Client: A proline sits between a tyrosine and a lysine in a loop of my target site, on the MD-2-related lipid-recognition domain-containing protein from Diploptera punctata.

The target sequence is: MKGNFSAFLVAILTGLSSVKATPYEVCTSPDFPEPADLRVTDCEETPCNFHRGKDVYAEVDFMPPQDMTKLTPWVQATVLGGTVNYTLPEQDGCKTLKEGQECPLKKDEKYTFVLDLPILKAYPKVSLFVQLTLLDGDTQEAVACFKIEGKVK

My starting minibinder, of 66 residues, is: GSFFDEDFEFDDDDREYRELFEEAVRKAEEAGIKNPERSVVLAFLAYLFNFGDDPEKMREFFERFQ

Modelled complex:
């Protein structure tokens, strides 16, 4: 009994410790709401390493401030003091929610947006900030935003 | 010269893109563009972020930069 109880507790704690948040910078000027959580795969500290030829995966937890039927992701990179938009392969955020989640979204419920950024071999090695803003597609109001520093390798 | 800071570099395996970039910078300098390297880097990334990795189409795009 004692050994089985100890093994059970270790398994529970190990499972909880597998949830890893990524530190991020808040979006200002204008001030946009923070996500509920950010988890960039293989990135526990910034700058994140963005390896050419591999996708960058992130999960973005957020809670809509109102019922929403449309979710629009907006990705920007800041490089050398300039800002460049990135066109996601799938621009309908409702299609890239975590498995089992779909639009319409209910106010104050937690949803997870999945960000999948291909890092092409042709990308130069640069340091950049990636900003993701999740918008209500009807009102254009920001419902979650973060910035993270990355280095293309 | 040394216009790239330590946070920007083309890989040696990307010779075609390096040559395209350098030509675009020369044309931007001849056109009198302030900070031509920065302007070309931003344009280069804007293309890649939105149109993908197609060196022939990218060359055609930058032939019209001037």

Consultant: That is target Pro124, which binder Phe8, Phe10 and Leu45 rest against. The binder's first loop follows target Pro124 to Ser127, while its second helix covers target Val79, Leu80, Val84 and Tyr123. All structures and binding outcomes here are computed, not measured.

Client: What happens with p.Glu9Ser and p.Asp14Gln in that binder loop?

Consultant: The modelled interface improves greatly, making this mutant the baseline, the design that further changes build on. Ser9 keeps the backbone hydrogen bond to target Lys125. Gln14 trades a salt bridge with target Arg52 for a hydrogen bond and reaches the target backbone at Lys121, Ala122 and Tyr123. An amide can donate hydrogen bonds where aspartate cannot, which may help, though neither change is isolated.

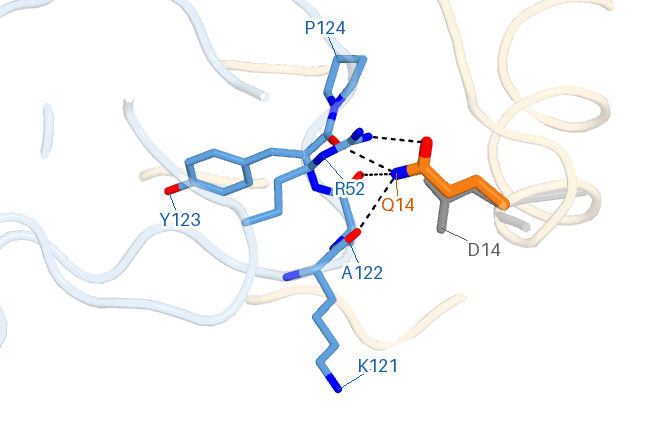
The p.Asp14Gln change, old side chain gray and new orange, with target Arg52 and Lys121 to Pro124 in blue. These views use one predicted model apiece and draw its polar contacts as dashes; the text goes by what most predictions agree on, which may be fewer bonds.

Client: And p.Ser9Lys?

Consultant: It is predicted to bind worse. The backbone bond to target Lys125 survives, so repulsion between the lysines is a possible cause.

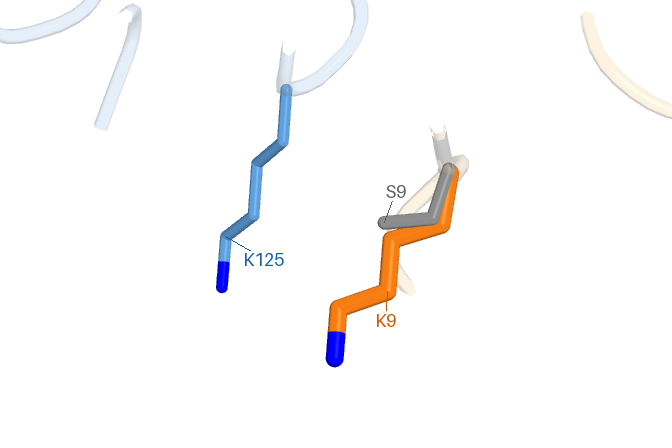
The p.Ser9Lys change beside target Lys125.

Client: What about p.Leu48Arg, in the second helix?

Consultant: That is predicted to be severely damaging. Leu48 lies against target Tyr123, and the mutant has no reliable placement. A charge probably suits this nonpolar contact poorly.

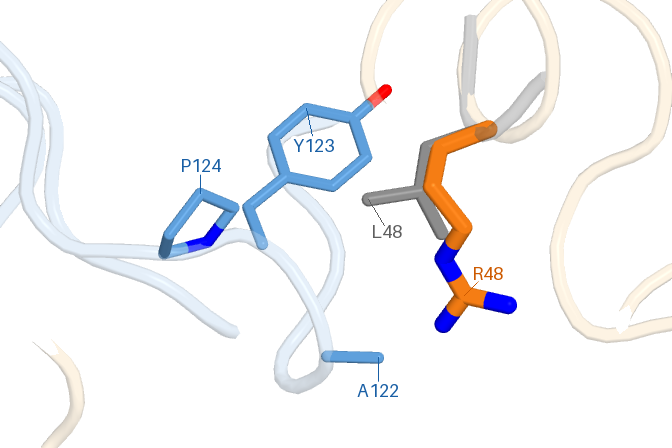
The p.Leu48Arg change with target Ala122, Tyr123 and Pro124.

Client: Suppose I combine p.Ser9Tyr, p.Asp11Leu, p.Leu45Ile and p.Ala46Met?

Consultant: The modelled interface deteriorates sharply. Ile45 still meets target Val79 and Pro124, and Met46 gains packing against target Val84. But the backbone bond to target Lys125 and the salt bridge to target Arg52 disappear, as do some contacts of binder Gln14, Tyr17 and Asn50. These losses seem to outweigh the packing.

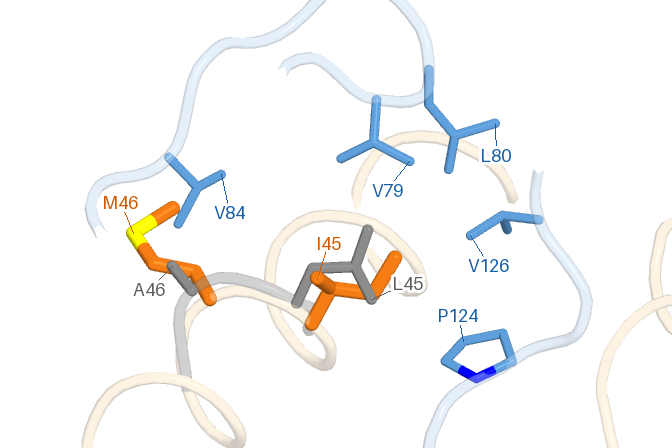
The p.Leu45Ile and p.Ala46Met changes near target Val79, Val84 and Pro124.

Client: How does p.Phe4Tyr fare?

Consultant: It is predicted to bind better and becomes the baseline. Neither ring at this loop position touches the target consistently, so the contacts leave the gain unexplained.

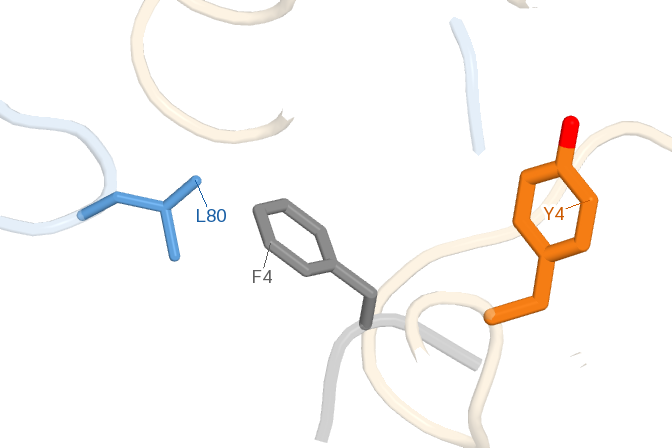
The p.Phe4Tyr change with target Leu80.

Client: What of p.Glu6Arg, p.Asp7Gln, p.Leu42Ala and p.Ala46Ile together?

Consultant: This mutant is far less likely to bind, by the model, and its position is uncertain. In the baseline, Glu6 hydrogen-bonds to target Lys125, Leu42 covers target Val79, Gly82 and Val84, and Asp7 and Ala46 only graze the surface. Shrinking Leu42 could remove useful packing, but any of the changes may contribute.

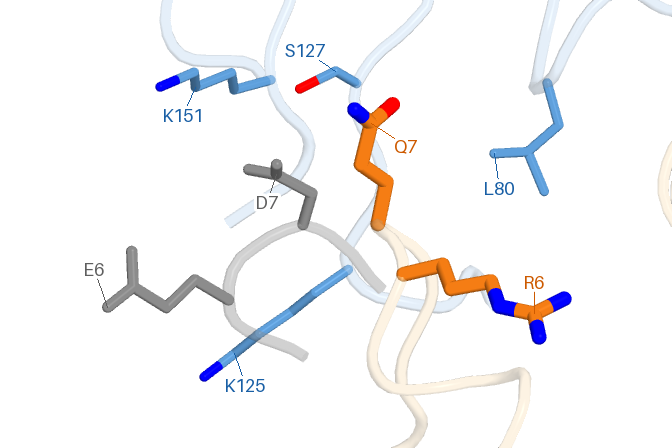
The p.Asp7Gln and p.Glu6Arg changes near target Lys125, Ser127 and Lys151.

Client: And p.Tyr47Phe, in the second helix?

Consultant: Predicted binding is much worse. Neither residue holds a target contact, and a new salt bridge from binder Asp11 to target Lys125 hardly explains a loss. The hydroxyl might support the binder's own fold.

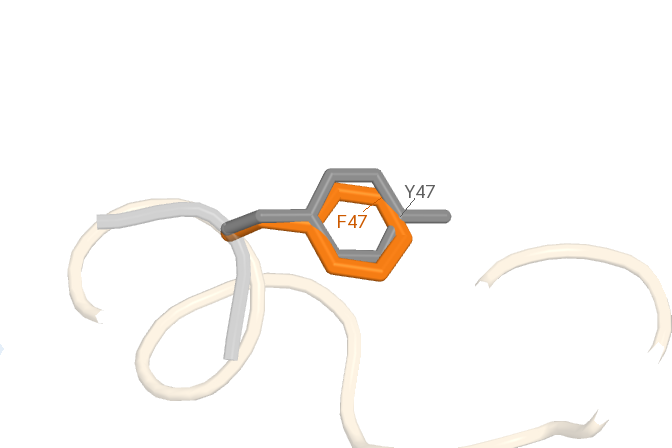
The p.Tyr47Phe change, with no target residue close enough to draw.

Client: What do p.Phe3Glu and p.Phe49Met do?

Consultant: They are predicted to be tolerated, with no clear gain, so the baseline stays. Glu3 gives up a faint touch on target Leu80. Met49, flexible and nonpolar, keeps the ring's contacts with target Ala77, Val84, Tyr86 and Tyr123, while binder Leu45 and Ala46 add packing nearby.

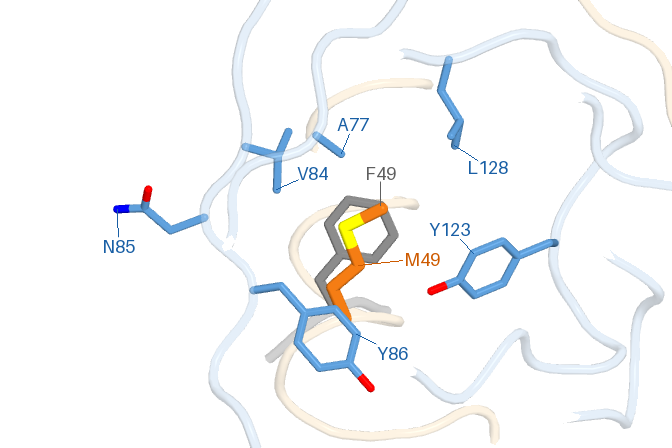
The p.Phe49Met change among target Ala77, Val84, Tyr86 and Tyr123.

Client: How about p.Phe10Gln, p.Asp11Lys, p.Gln14Tyr and p.Leu42Tyr?

Consultant: The modelled interface deteriorates. The binder shifts, and Tyr42 hydrogen-bonds to the target backbone at Val79, Leu80 and Gly82. Binder Phe3 and Tyr4 gain contacts too, but positions 8 to 11 lose their hold and position 14 loses its hydrogen bonds, apparently a poor exchange.

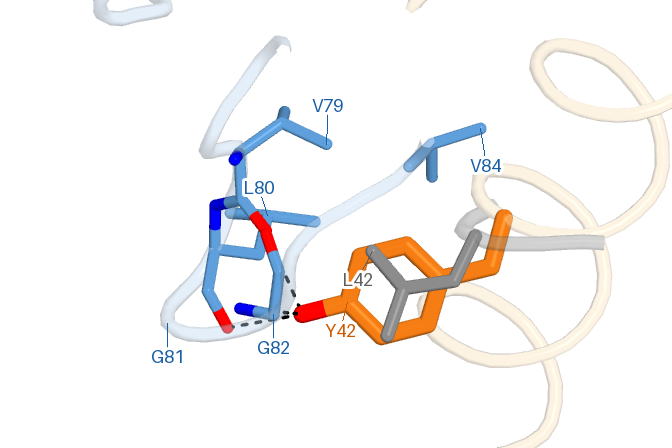
The p.Leu42Tyr change beside target Val79, Leu80 and Gly82.

Client: And p.Phe8Leu with p.Leu42Glu?

Consultant: The pair is predicted to be very damaging, leaving no dependable bound arrangement. Phe8 normally covers target Pro124 and Val126, and Leu42 sits by target Val79 and Val84. A smaller side chain at one nonpolar patch and a charge at the other could both hurt.

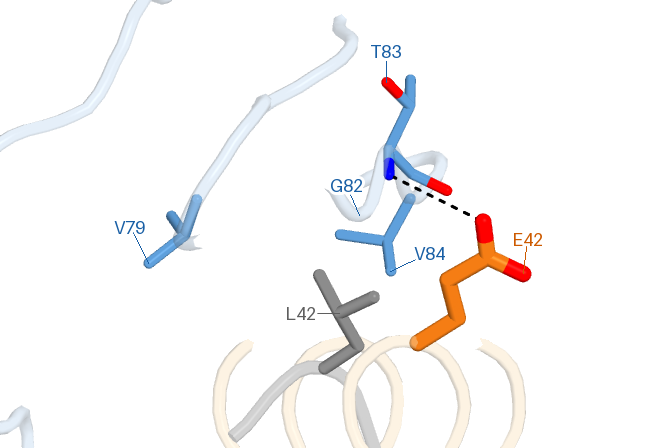
The p.Leu42Glu change near target Val79, Gly82 and Val84.

Client: What follows from p.Phe3Val and p.Asp53Tyr, both in loops?

Consultant: The mutant is predicted to bind far worse. Val3 settles against target Leu80, while Tyr53 keeps target Ala122 but loses Leu120. Binder Gln14 also loses its bonds to target Arg52 and Lys121, which may be part of the cost.

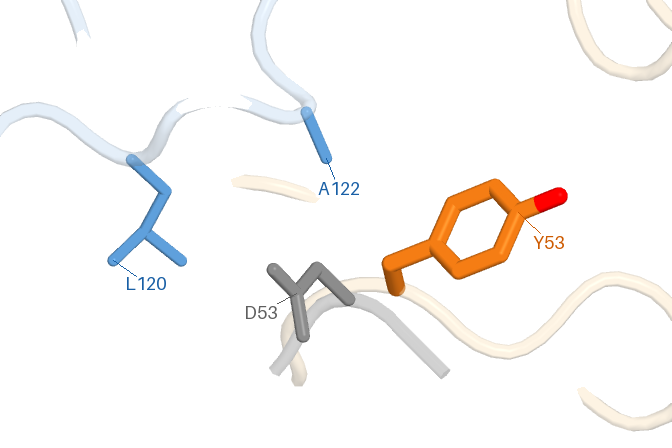
The p.Asp53Tyr change with target Leu120 and Ala122.

Client: And from p.Phe3Leu with p.Ser9Glu?

Consultant: By the model, binding becomes much less likely. Leu3 brushes target Leu80 as Phe3 does, and Glu9 keeps the backbone bond to target Lys125 while adding a salt bridge. Those contacts do not explain the decline.

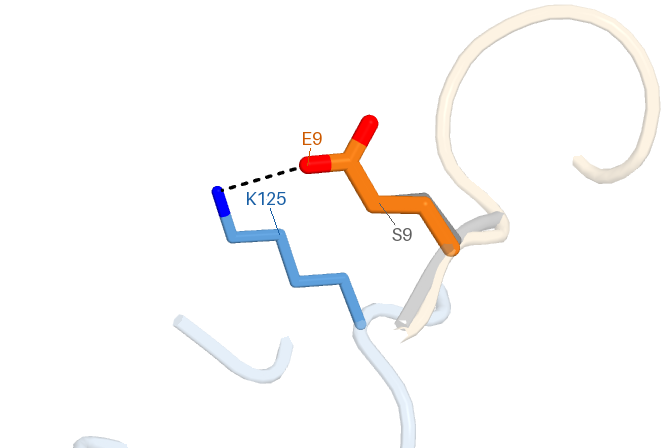
The p.Ser9Glu change beside target Lys125.

Client: What about p.Val41Ile, p.Phe44His, p.Phe51Arg and p.Asp53Thr?

Consultant: Together they are predicted to be advantageous, and all enter the baseline. Ile41 retains target Leu80, Thr53 retains target Leu120 and Ala122, and helix positions 44 and 51 still make no lasting contact. Binder Phe49 gains a backbone bond to target Thr87, and binder Asp11 a salt bridge to target Lys125. The helix may sit better, but no single change can take the credit.

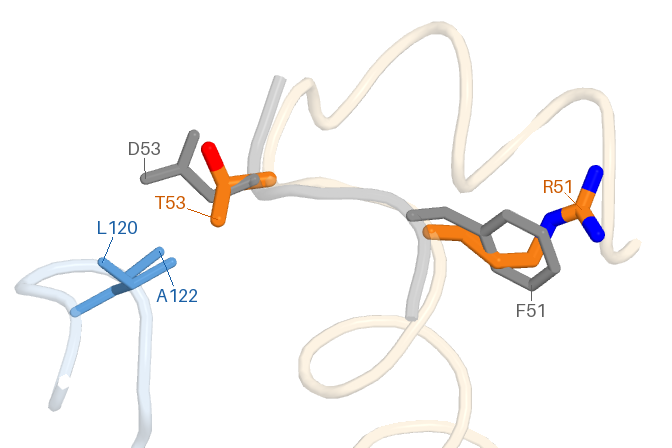
The p.Asp53Thr and p.Phe51Arg changes with target Leu120 and Ala122.

Client: How do p.Tyr17Lys and p.Phe49Val fare?

Consultant: The modelled interface deteriorates badly, with no trustworthy placement. Tyr17, in the first helix, normally meets target Ala122, and Phe49 meets target Val84, Tyr86 and Tyr123. Lysine may replace the ring poorly, and valine may be too short.

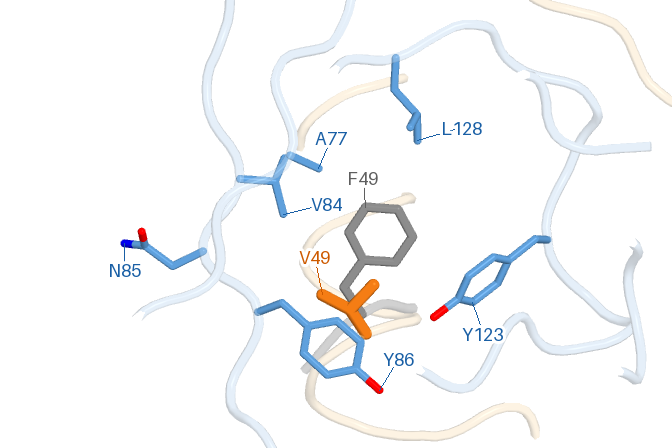
The p.Phe49Val change among target Val84, Tyr86 and Tyr123.

Client: And p.Asp7Val with p.Phe49Trp?

Consultant: This mutant is predicted to bind much worse, and its position is unresolved. Tryptophan may overfill the space Phe49 occupies, or valine may disturb the loop where Asp7 pairs with the backbone of target Ser127.

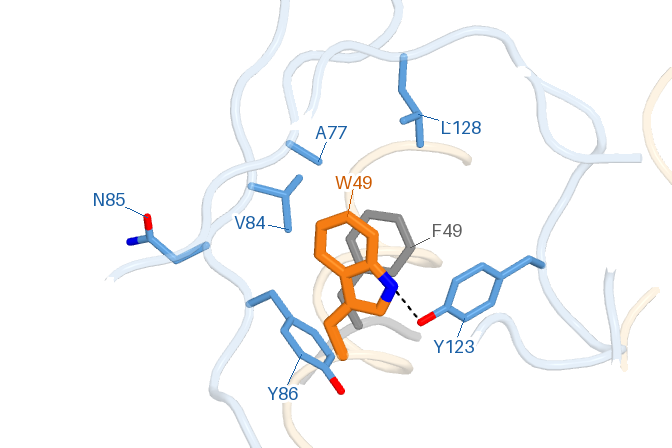
The p.Phe49Trp change among target Val84, Tyr86 and Tyr123.

Client: What of p.Leu20Val in the first helix and p.Asn35Asp in the following loop?

Consultant: The mutant is more likely to bind, by the model, and becomes the baseline. Neither position engages the target steadily, and binder Phe49 loses its bond to target Thr87, so the contacts offer no explanation.

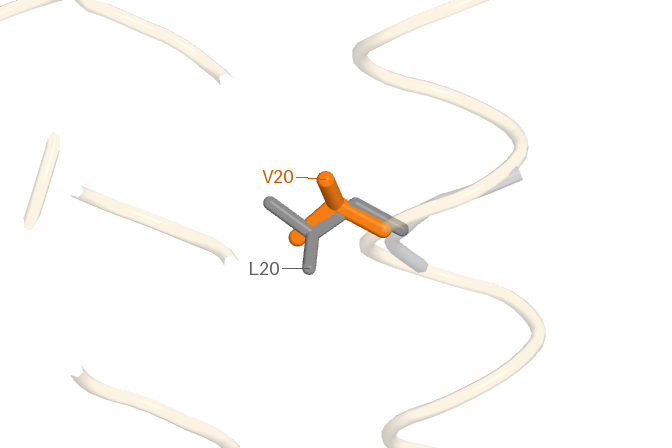
The p.Leu20Val change, with no target residue close enough to draw.

Client: And p.Ser39Arg, in the second helix?

Consultant: It is predicted to be highly damaging. Ser39 has no regular target partner, yet the mutant cannot be placed reliably. Bulky arginine might disrupt the binder's own packing.

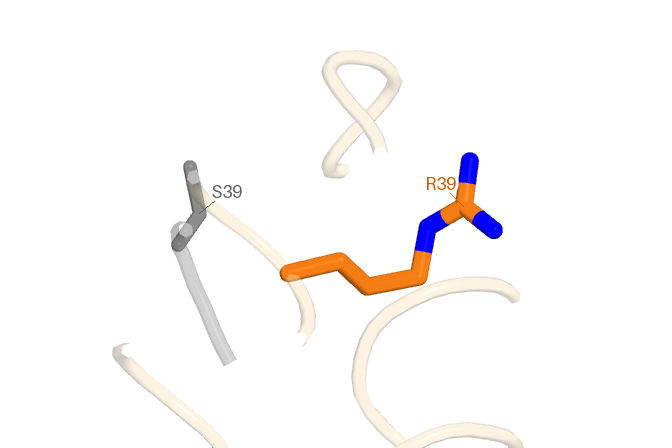
The p.Ser39Arg change laid onto the baseline's pose, with no target residue close enough to draw.

Client: Which design comes out best?

Consultant: The current baseline, predicted to bind far better than the start, with a confidently modelled interface. It carries p.Phe4Tyr, p.Glu9Ser, p.Asp14Gln, p.Leu20Val, p.Asn35Asp, p.Val41Ile, p.Phe44His, p.Phe51Arg and p.Asp53Thr.

Its sequence is: GSFYDEDFSFDDDQREYREVFEEAVRKAEEAGIKDPERSVILAHLAYLFNRGTDPEKMREFFERFQ

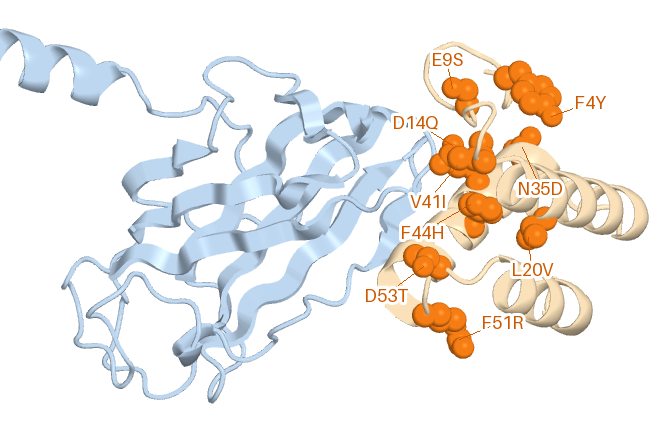
The final complex, target pale blue and binder pale orange, with side chains that differ from the start as orange spheres.

Client: So what does this target want from a binder?

Consultant: The predictions favor a loop that pairs its backbone with target Ser127 and Lys125, here through Asp7 and a small, neutral Ser9. That loop sets aromatic Phe8 and Phe10 against target Pro124, acidic Asp11 by target Arg52, and the Gln14 amide against the target backbone from Lys121 to Tyr123.

They also favor a nonpolar helix face, with Ile41, Leu42, Leu45 and Leu48 covering target Val79, Leu80, Val84 and Ala122 to Pro124. Binder position 49 suits phenylalanine and appears to accept methionine, while binder Arg38 and Asn50 add hydrogen bonds at either end.

They disfavor lysine at binder position 9 and arginine at 48. Alanine or glutamate at 42 and valine or tryptophan at 49 also look risky, though they appear only alongside other changes. An extra salt bridge is no guarantee of a predicted gain, and the predictions favor keeping binder Ser39 and Tyr47 even though neither steadily touches the target.